# Mutating a nanobody against Sporolactobacillus acetolactate synthase

The target was acetolactate synthase from Sporolactobacillus, possibly a single domain of it.

Target sequence: MLRTIVATVSSGSNVLIRMTALMAKSAIRIESLHMQRSNTQENISRISMLVDVENERQTARYVNQLDRLVDVISVADMT

Starting nanobody, numbered sequentially along the chain: QVQLVESGGGLVQAGGSLRLSCAASGNISGNYLMGWYRQTPGSQRELVATIVMSPSRDAGNTNYVDSVKGRFTISGDNAKNTVYLQMSSLKPEDTAVYYCNLFRDDLARNRIYNYWGQGTQVTVSS

Computed backbone of the complex, before any changes:
């Protein structure tokens, strides 16, 4: 099933490496990823990911893991 | 509502040190970004340092503008919703009004919160 996950992150570190490593460990397939720096807040980026998951529990687990990363300010399933 | 209270500014000689504090009051759920900005008259407000704050874990990722790296250290006390800026090896160029900022992005509610302190003056004499 396709889910849209959105995260707001501090852009001063290599957060994409940590996020994709968690995907690999969870066997989540990424369909697309978009990252954009905030126009209005320095050091902030928004990441939008379209992921293919087997169920909503897998999505919730991944979102909880992302929320614990030191770079992540907010993360949600926005499907 | 969140209120930010800064303290610790003042006059110091070049080469000296100051520690700024900023306490956030009010209800803050979830992670948020705190930081320090500075401004001189006639200039835009400049980022100094940021730290990711979390109610459930130790303070997270820090970022600094290049001009303060190695001299300034940002730290946080998540239990008190308080951020600190330890300023060392101060230079006259560091003279500015320092503002505390709190940014929170509540994606689930589609709400952005951005709060500013009143500012504290730091003056570095030669």
């Amino acid at each position: 099933m396709l889910r849209t996950i959105v995260a707001t992150v501090s852009s001063g570190s290599n957060v994409l490496i940590r996020m994709t490593a968690l995907m690999a460990k969870s066997a989540i397939r990424i369909e697309s990823l978009h990252m954009q720096r905030s126009n209005t807040q320095e050091n902030i980026s928004r990441i939008s990911m379209l992921v293919d998951v087997e169920n909503e529990r897998q999505t919730a687990r991944y979102v909880n893991q992302l929320d614990r990363l030191v770079d992540v300010i907010s993360v949600a399933d926005m499907t | 509502q969140v209120q930010l209270v800064e303290s610790g500014g003042g006059l110091v000689q070049a080469g000296g040190s100051l520690r700024l504090s900023c306490a956030a009051s009010g209800n803050i759920s979830g992670n948020y970004l705190m930081g320090w900005y500075r401004q001189t008259p006639g200039s835009q407000r400049e980022l100094v340092a940021t730290i990711v704050m979390s109610p459930s874990r130790d303070a997270g990722n820090t970022n600094y503008v290049d001009s303060v790296k190695g001299r300034f250290t940002i730290s946080g006390d998540n239990a008190k919703n308080t951020v600190y800026l330890q300023m060392s090896s101060l230079k006259p160029e560091d003279t500015a009004v320092y503002y505390c900022n709190l940014f929170r992005d509540d994606l689930a509610r589609n709400r952005i919160y951005n709060y500013w302190g009143q500012g504290t003056q730091v003056t570095v004499s030669s």

All structures and changes in binding described here came from computer prediction, and none was measured in the lab.

## CDR2 and the target's Asp67 to Ile73 stretch

The first step changed the binder's Val52 to Ile in CDR2, where the valine rested against target Ile73. Carrying this mutation, the binder was predicted to be impaired in binding, so the starting design remained the parent sequence. Isoleucine kept Ile73 and reached target Ser10 and Asp71, while binder Leu107 lost its backbone hydrogen bond to target Ser74. The extra methyl group may have shifted how the binder sat.

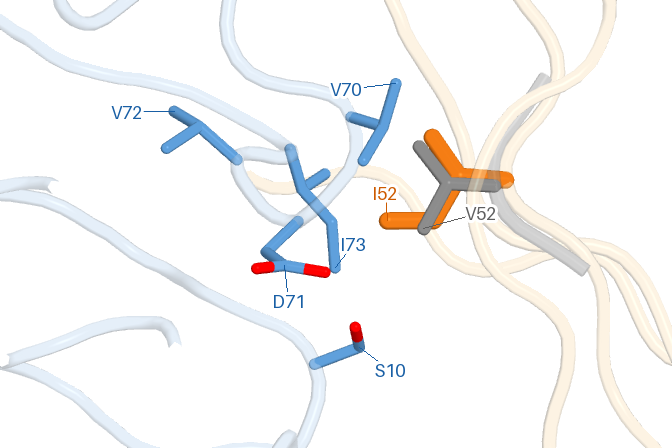
Val52 to Ile beside target Ser10, Asp71 and Ile73, with the old side chain gray, the new one orange and target residues blue. Here and below, any dashes link polar atoms that lie close in one sampled model; some don't hold up in repeat predictions, and the text doesn't count them.

Next came Ser56 to Arg, at a CDR2 position with no stable contact to the target. The model suggested that this rendered the binder more potent than the parent sequence, and it was carried forward. The arginine formed a salt bridge with target Asp67, probably because its long, positively charged side chain could span a gap that serine could not.

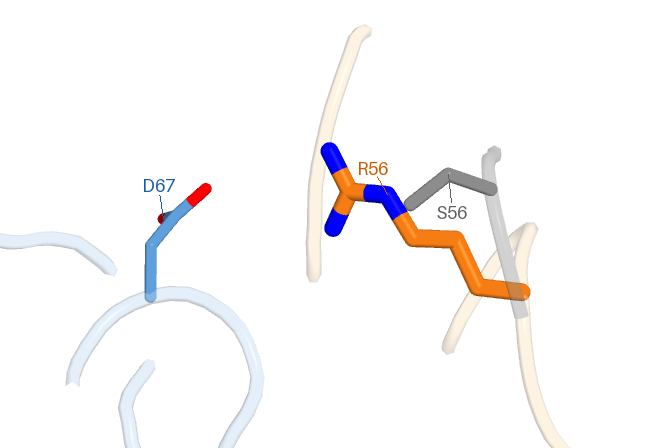
Ser56 to Arg, shown with target Asp67.

The third step combined Tyr32 to Leu in CDR1 with Arg57 to Tyr in CDR2. Tyr32 only grazed target Ile73, and Arg57 hydrogen-bonded to the backbone of target Arg68. In this variant the predicted interaction was strengthened, and both mutations entered the parent sequence. Leu32 stayed peripheral, whereas Tyr57 kept the backbone bond and lay against target Val70. Binder Asn61 gained contacts with target Ser10 and Ser13, although the Arg56 salt bridge disappeared. Placing a neutral ring near Val70 and the positive Arg68 plausibly helped, but neither mutation was tested alone.

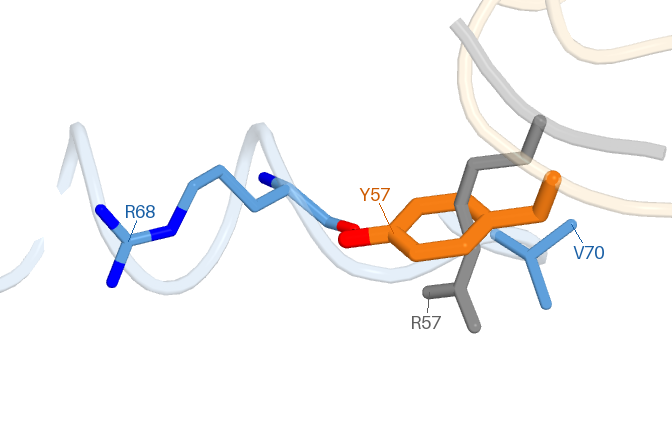
Arg57 to Tyr, shown with target Arg68 and Val70.

Val52 to Ser was then paired with Ser54 to Asn, replacing the valine against target Ile73 and a serine that brushed target Val70. Once these were introduced, the modelled interaction weakened. Ser52 hydrogen-bonded to target Asp71 and the Val70 backbone, and Asn54 to the Leu69 backbone. However, position 52 left Ile73, and binder Asn31 lost its bonds to the Leu69 and Val70 backbone. The new polar groups seemed to displace existing bonds.

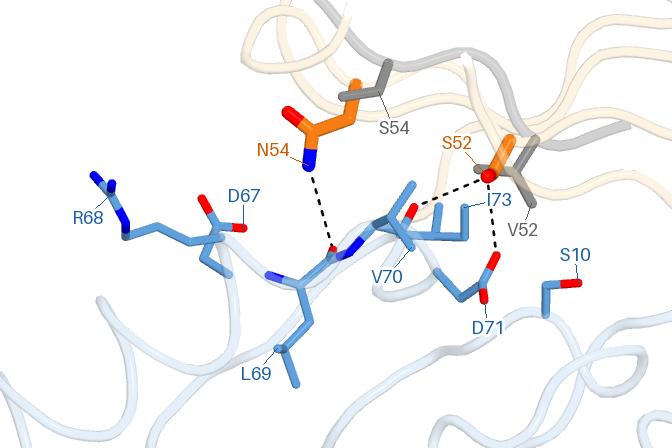
Val52 to Ser and Ser54 to Asn, shown with target Leu69, Val70, Asp71 and Ile73.

## CDR1, CDR2 and CDR3 around target Ile73

The fifth step changed Asn31 to Ser in CDR1. The asparagine hydrogen-bonded to the backbone of target Leu69, Val70 and Val72 and touched Ile73. The variant's predicted interaction kept about the strength of the parent sequence, and the mutation was not retained. Serine held only the Ile73 contact, so the asparagine's bonds apparently mattered less than their appearance suggested.

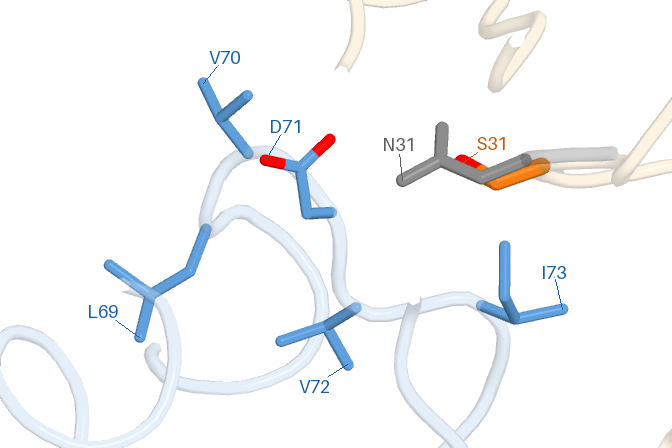
Asn31 to Ser, shown with target Leu69, Val70, Val72 and Ile73.

Val52 to Ser returned alongside Arg104 to Lys in CDR3. Both original residues lay against target Ile73, and Arg104 also bonded to its backbone. This variant was predicted to lose affinity. Lys104 kept the backbone bond and Ser52 bonded to target Ser10 and Asp71, but neither side chain packed against Ile73. Uncovering that hydrophobic residue was a possible cause.

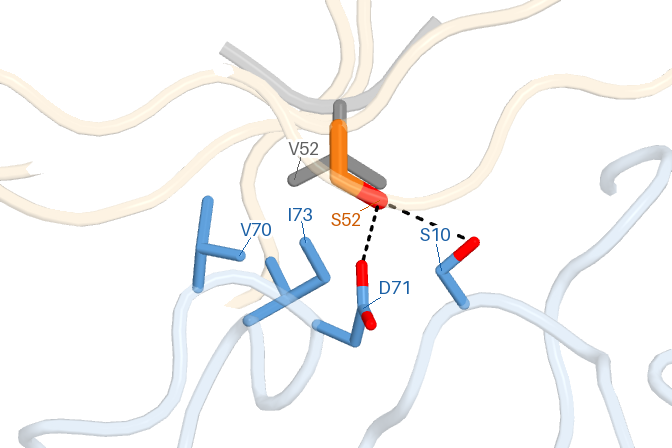
Val52 to Ser, shown with target Ser10, Val70, Asp71 and Ile73.

## CDR3 on the target's strands, and the rim of CDR2

The seventh step made two CDR3 mutations, Phe103 to Met and Leu107 to Gln. Phe103 contacted target Gln41 and Ile44, while Leu107 covered Val6, Ala7, Thr8, Ser74 and Met78. Carrying both, the binder was severely impaired in predicted binding. Met103 kept Ile44 but traded Gln41 for Ile73. Gln107 added hydrogen bonds at Val6 and Ser74 but left Ala7, Thr8 and Met78. A flexible chain and a polar amide probably covered this partly nonpolar surface less well than the ring and leucine had, though their shares of the loss were unknown.

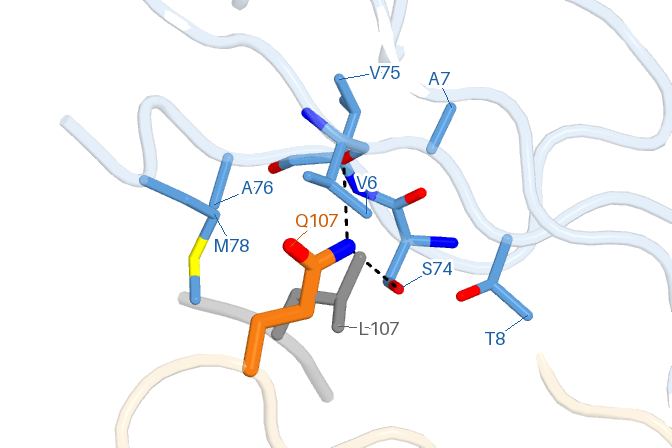
Leu107 to Gln, shown with target Val6, Ala7, Thr8, Ser74 and Met78.

Arg56 to Gln was next combined with Asn114 to Phe in CDR3. Arg56 lightly touched target Asp67 and Arg68, and Asn114 skimmed target Gln41. The pair appeared in the model to render the binder far less potent than the parent sequence. Gln56 stayed marginally near Arg68, and Phe114 settled against Gln41. Losing the charge near Asp67 or adding bulk beside Gln41 could have been responsible, but such light contacts did not explain so large a drop.

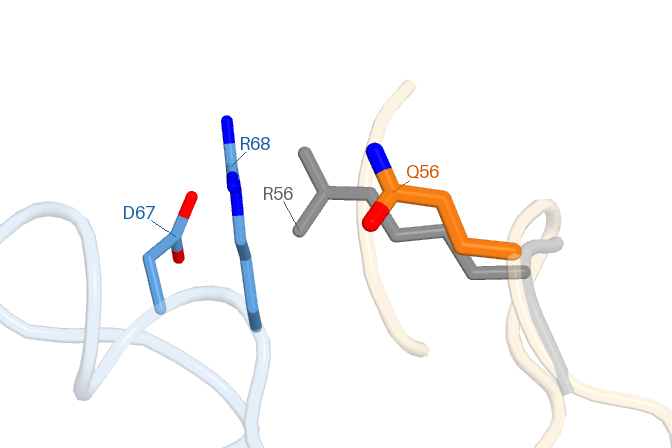
Arg56 to Gln, shown with target Asp67 and Arg68.

## Positions 52 and 33, facing target Ile73 and Ile44

The ninth step tested Val52 to Ser alone, again removing the valine from target Ile73. In this variant the computed interaction was weakened. Serine bonded to target Ser10 and Asp71 but gave up Ile73, and binder Tyr57 came away from target Val70. This mutation could therefore have accounted for the losses in the fourth and sixth steps. Hydrogen bonds, which must compete with water, seemed a poor exchange for the nonpolar contact.

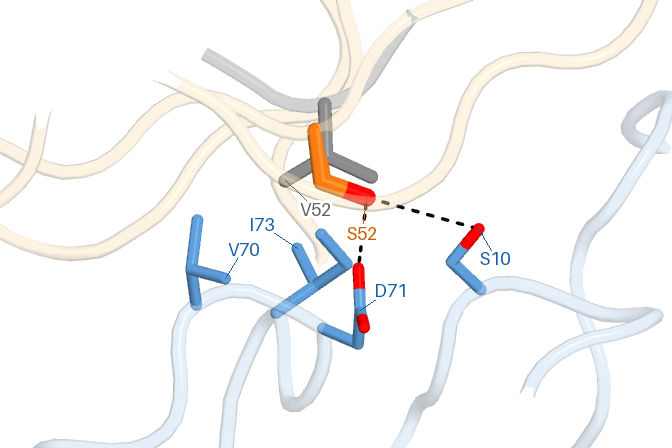
Val52 to Ser, shown with target Ser10, Val70, Asp71 and Ile73.

Leu33 to Tyr altered a CDR1 residue nestled against target Asn43 and Ile44. Once it was introduced, the predicted interaction weakened sharply. Tyrosine kept Ile44 and bonded to the backbone of target Glu42, but binder Thr50 lost its hold on target Asn43, and binder Tyr37 lost Glu42. The larger ring probably pushed this loop of the target away from its other partners.

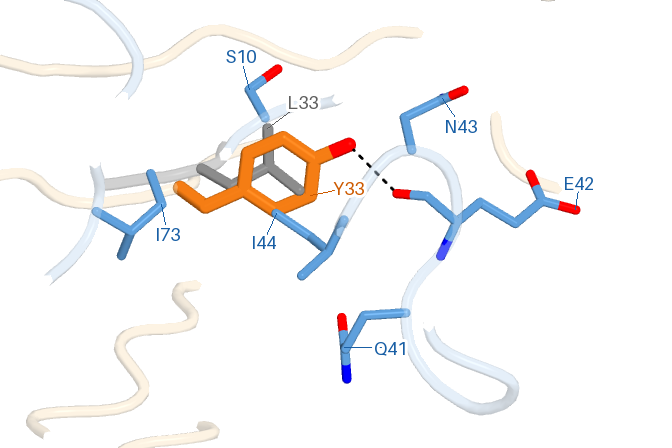
Leu33 to Tyr, shown with target Glu42, Asn43 and Ile44.

The eleventh step combined Val52 to Ile with two reversions, Leu32 to Tyr and Tyr57 to Arg. Val52 contacted target Ile73, Leu32 grazed it, and Tyr57 engaged target Arg68 and Val70. The variant's modelled interaction lost a great deal of strength against the parent sequence. Tyr32 made no lasting contact, Ile52 moved from Ile73 to Ser10 and Asp71, and Arg57 kept Val70 without the Arg68 backbone bond. Undoing the third step probably compounded the cost of isoleucine.

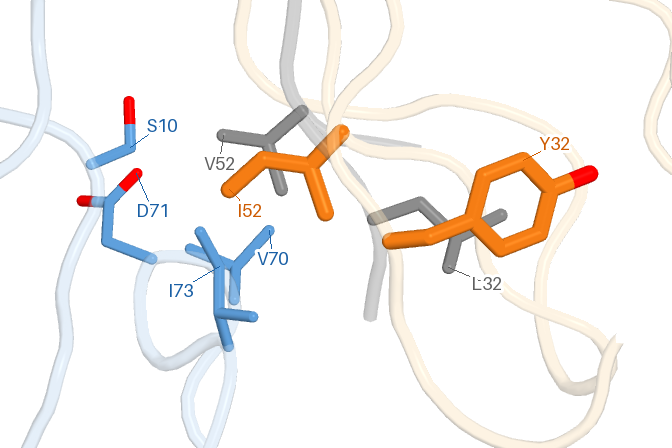
Val52 to Ile and Leu32 to Tyr, shown with target Ser10, Val70, Asp71 and Ile73.

Val52 to Ile was then made by itself, at the same contact with target Ile73. The variant was expected to lose affinity, though less than the triple mutant had. Isoleucine touched target Ser10, Val70 and Ile73, while binder Leu33 and Thr50 lost their packing against target Asn43. As in the first step, a local gain seemed to be paid for elsewhere.

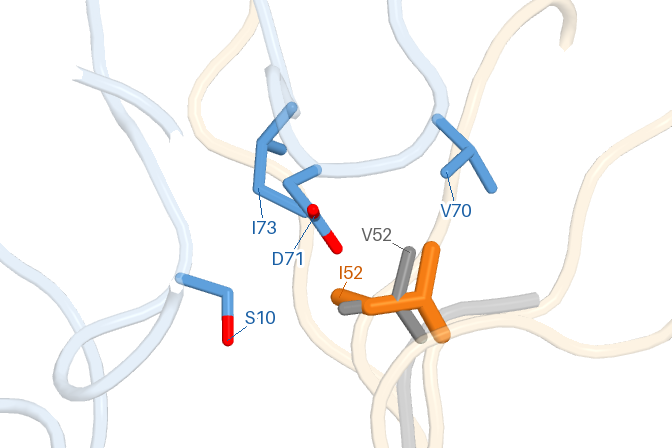
Val52 to Ile, shown with target Ser10, Val70 and Ile73.

Val52 to Tyr put an aromatic ring in place of the valine beside target Ile73. Carrying it, the binder was essentially unchanged in predicted binding, and valine stayed. Tyrosine lay along target Val70 to Ile73 and bonded to the Leu69 and Val72 backbone, while binder Asn31 lost its bonds to Leu69 and Val70. Gains and losses may have cancelled. Size alone thus could not explain isoleucine's penalty.

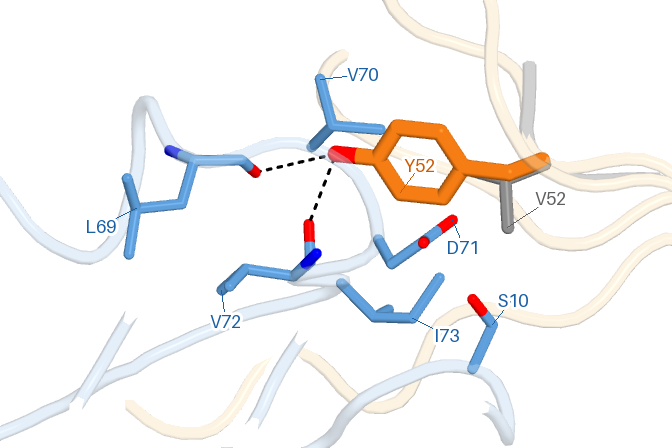
Val52 to Tyr, shown with target Leu69, Val70, Asp71, Val72 and Ile73.

## CDR1 and CDR3 beside target Ile73 and Gln41

The fourteenth step brought together Leu32 to Tyr, Arg104 to Lys and Asn114 to Gly. Leu32 was marginally in touch with target Ile73, Arg104 lay against that residue and bonded to its backbone, and Asn114 skimmed target Gln41. Together they were predicted to render the binder more potent, and all three joined the parent sequence.

Tyr32 remained peripheral, Lys104 kept only the backbone bond, and Gly114 made no stable contact. Nearby, binder Phe103 reached target Thr8, and binder Asp105 gained hydrogen bonds to Thr8 and Ser74 while losing its backbone bond to Ser74. CDR3 may have settled more favorably, but no single mutation could be credited. The result also suggested that Tyr57 had mattered more than Leu32 in the third step.

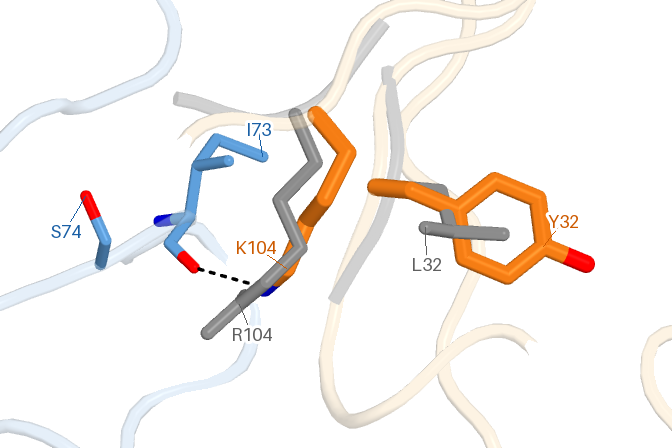
Arg104 to Lys and Leu32 to Tyr, shown with target Ile73 and Ser74.

## CDR2 along target Leu69 to Asp71

Val52 to Ser and Ser54 to Asn were tried on this new parent sequence, where Val52 still met target Ile73 and Ser54 brushed Val70. In this variant the predicted interaction was weakened. Ser52 bonded to target Ser10 and Asp71, and Asn54 to the Leu69 backbone. Binder Asn61 lost its bonds to target Ser10 and Ser11, and Asn31 its bond to Leu69, again suggesting competition for the same partners.

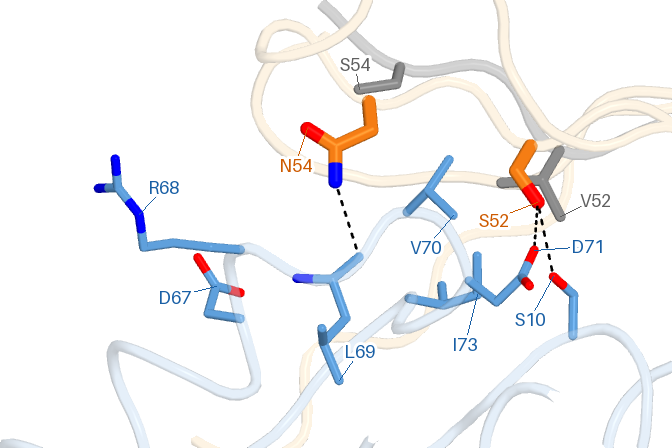
Val52 to Ser and Ser54 to Asn, shown with target Ser10, Leu69, Val70, Asp71 and Ile73.

The sixteenth step repeated Val52 to Ser and Ser54 to Asn, by target Ile73 and Val70, and added Asn110 to Asp at a CDR3 position with no regular contact. Once all three were introduced, the computed interaction weakened. Ser52 bonded to target Asp71 and Asn54 to the Leu69 backbone, with the same losses at binder Asn31 and Asn61. Asp110 found no partner and offered no evident rescue.

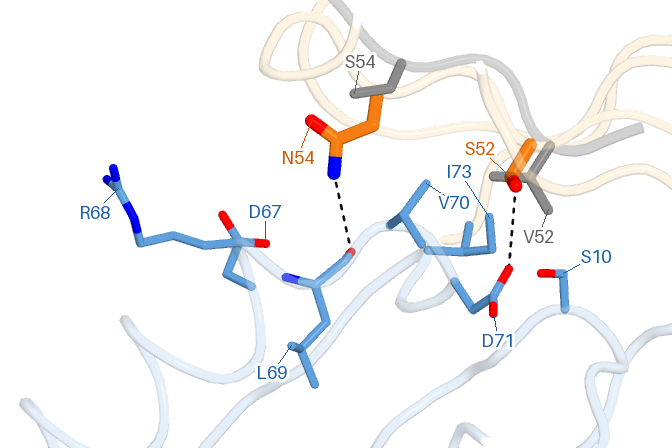
Val52 to Ser and Ser54 to Asn, shown with target Leu69, Val70, Asp71 and Ile73.

Ser54 to Asn and Asn110 to Asp were then tested with Val52 intact. Ser54 had only skirted target Val70, and Asn110 had no fixed partner. The variant's predicted interaction lost strength against the parent sequence. Asn54 just reached target Asp67, Leu69 and Val70, Asp110 remained unengaged, and binder Asn61 lost target Ser11 and Ser13. The pair was thus unfavorable without Ser52, perhaps by disturbing neighboring contacts.

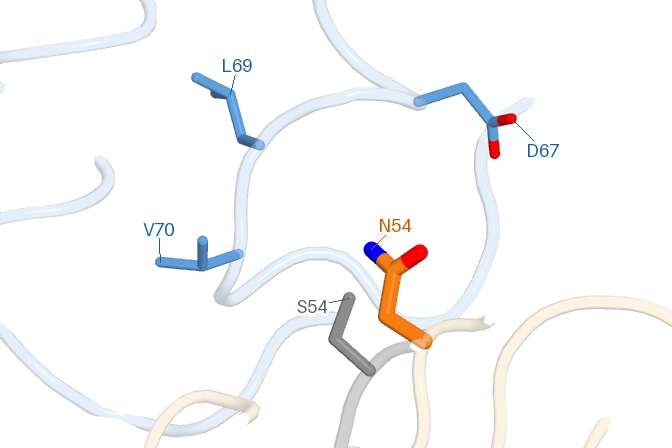
Ser54 to Asn, shown with target Asp67, Leu69 and Val70.

The eighteenth step paired Val52 to Ser, at the contact with target Ile73, with Met53 to Arg, at a position lacking any consistent contact. This variant was predicted to lose affinity and was set aside. Ser52 touched target Val70 and bonded to Asp71, while Arg53 only grazed Val70. Binder Asn61 lost target Ser10, Ser11 and Ser13. With no salt bridge, the arginine apparently could not offset serine's cost.

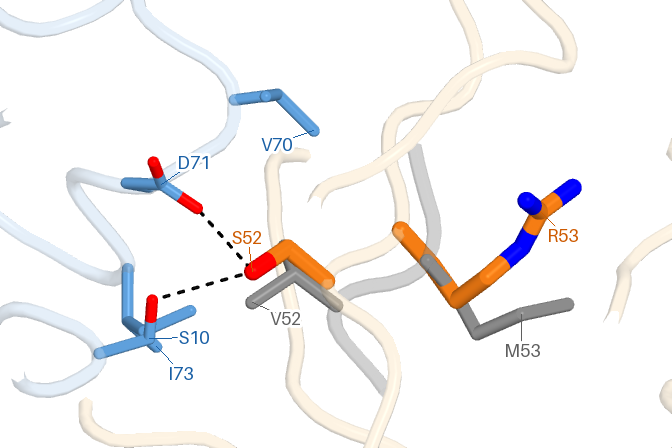
Val52 to Ser and Met53 to Arg, shown with target Ser10, Val70, Asp71 and Ile73.

## The interface as a whole

The best design came from the fourteenth step and carried Ser56 to Arg, Arg57 to Tyr, Arg104 to Lys and Asn114 to Gly, with Tyr32 restored. It was predicted to bind far better than the starting nanobody, through a confidently modelled interface.

Best design: QVQLVESGGGLVQAGGSLRLSCAASGNISGNYLMGWYRQTPGSQRELVATIVMSPRYDAGNTNYVDSVKGRFTISGDNAKNTVYLQMSSLKPEDTAVYYCNLFKDDLARNRIYGYWGQGTQVTVSS

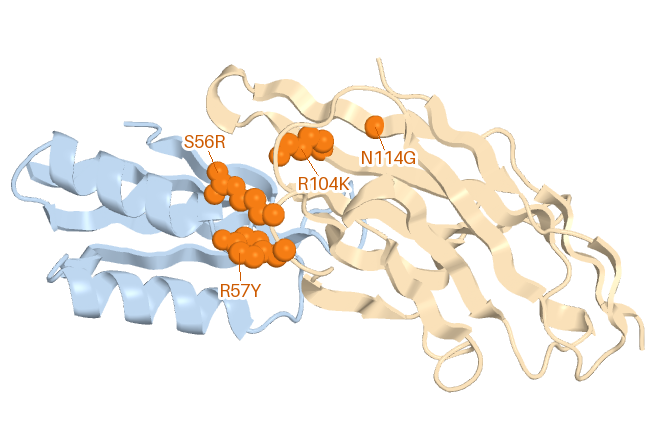
The whole final complex, with the target pale blue, the binder pale orange and side chains that differ from the start as orange spheres.

The predictions favored nonpolar side chains at the center of the site: binder Leu33 against target Ile44, Val52 against Ile73, Phe103 across Thr8, Gln41 and Ile44, and Leu107 over Val6, Ala7, Ser74 and Val75. Polar binder residues surrounded them, with Thr50 bonding to target Asn43, Asn61 to Ser10 and Ser11, Lys104 to the Ile73 backbone, and Asp105 to Thr8 and Ser74. Position 31 accepted either asparagine or serine.

At the rim, the predictions favored binder Tyr57 beside target Val70, and arginine at 56, although that arginine ended near the like-charged target Arg68 without its Asp67 salt bridge. Lys104 and Gly114 were supported only as part of a combination.

The changes to avoid were tyrosine at 33 and serine or isoleucine at 52, where tyrosine was merely tolerated. Met103 with Gln107, Gln56 with Phe114, and Asn54 with Asp110 were disfavored as pairs. Overall, the predictions favored preserving the nonpolar center and extending the rim over adding hydrogen bonds that displaced existing contacts.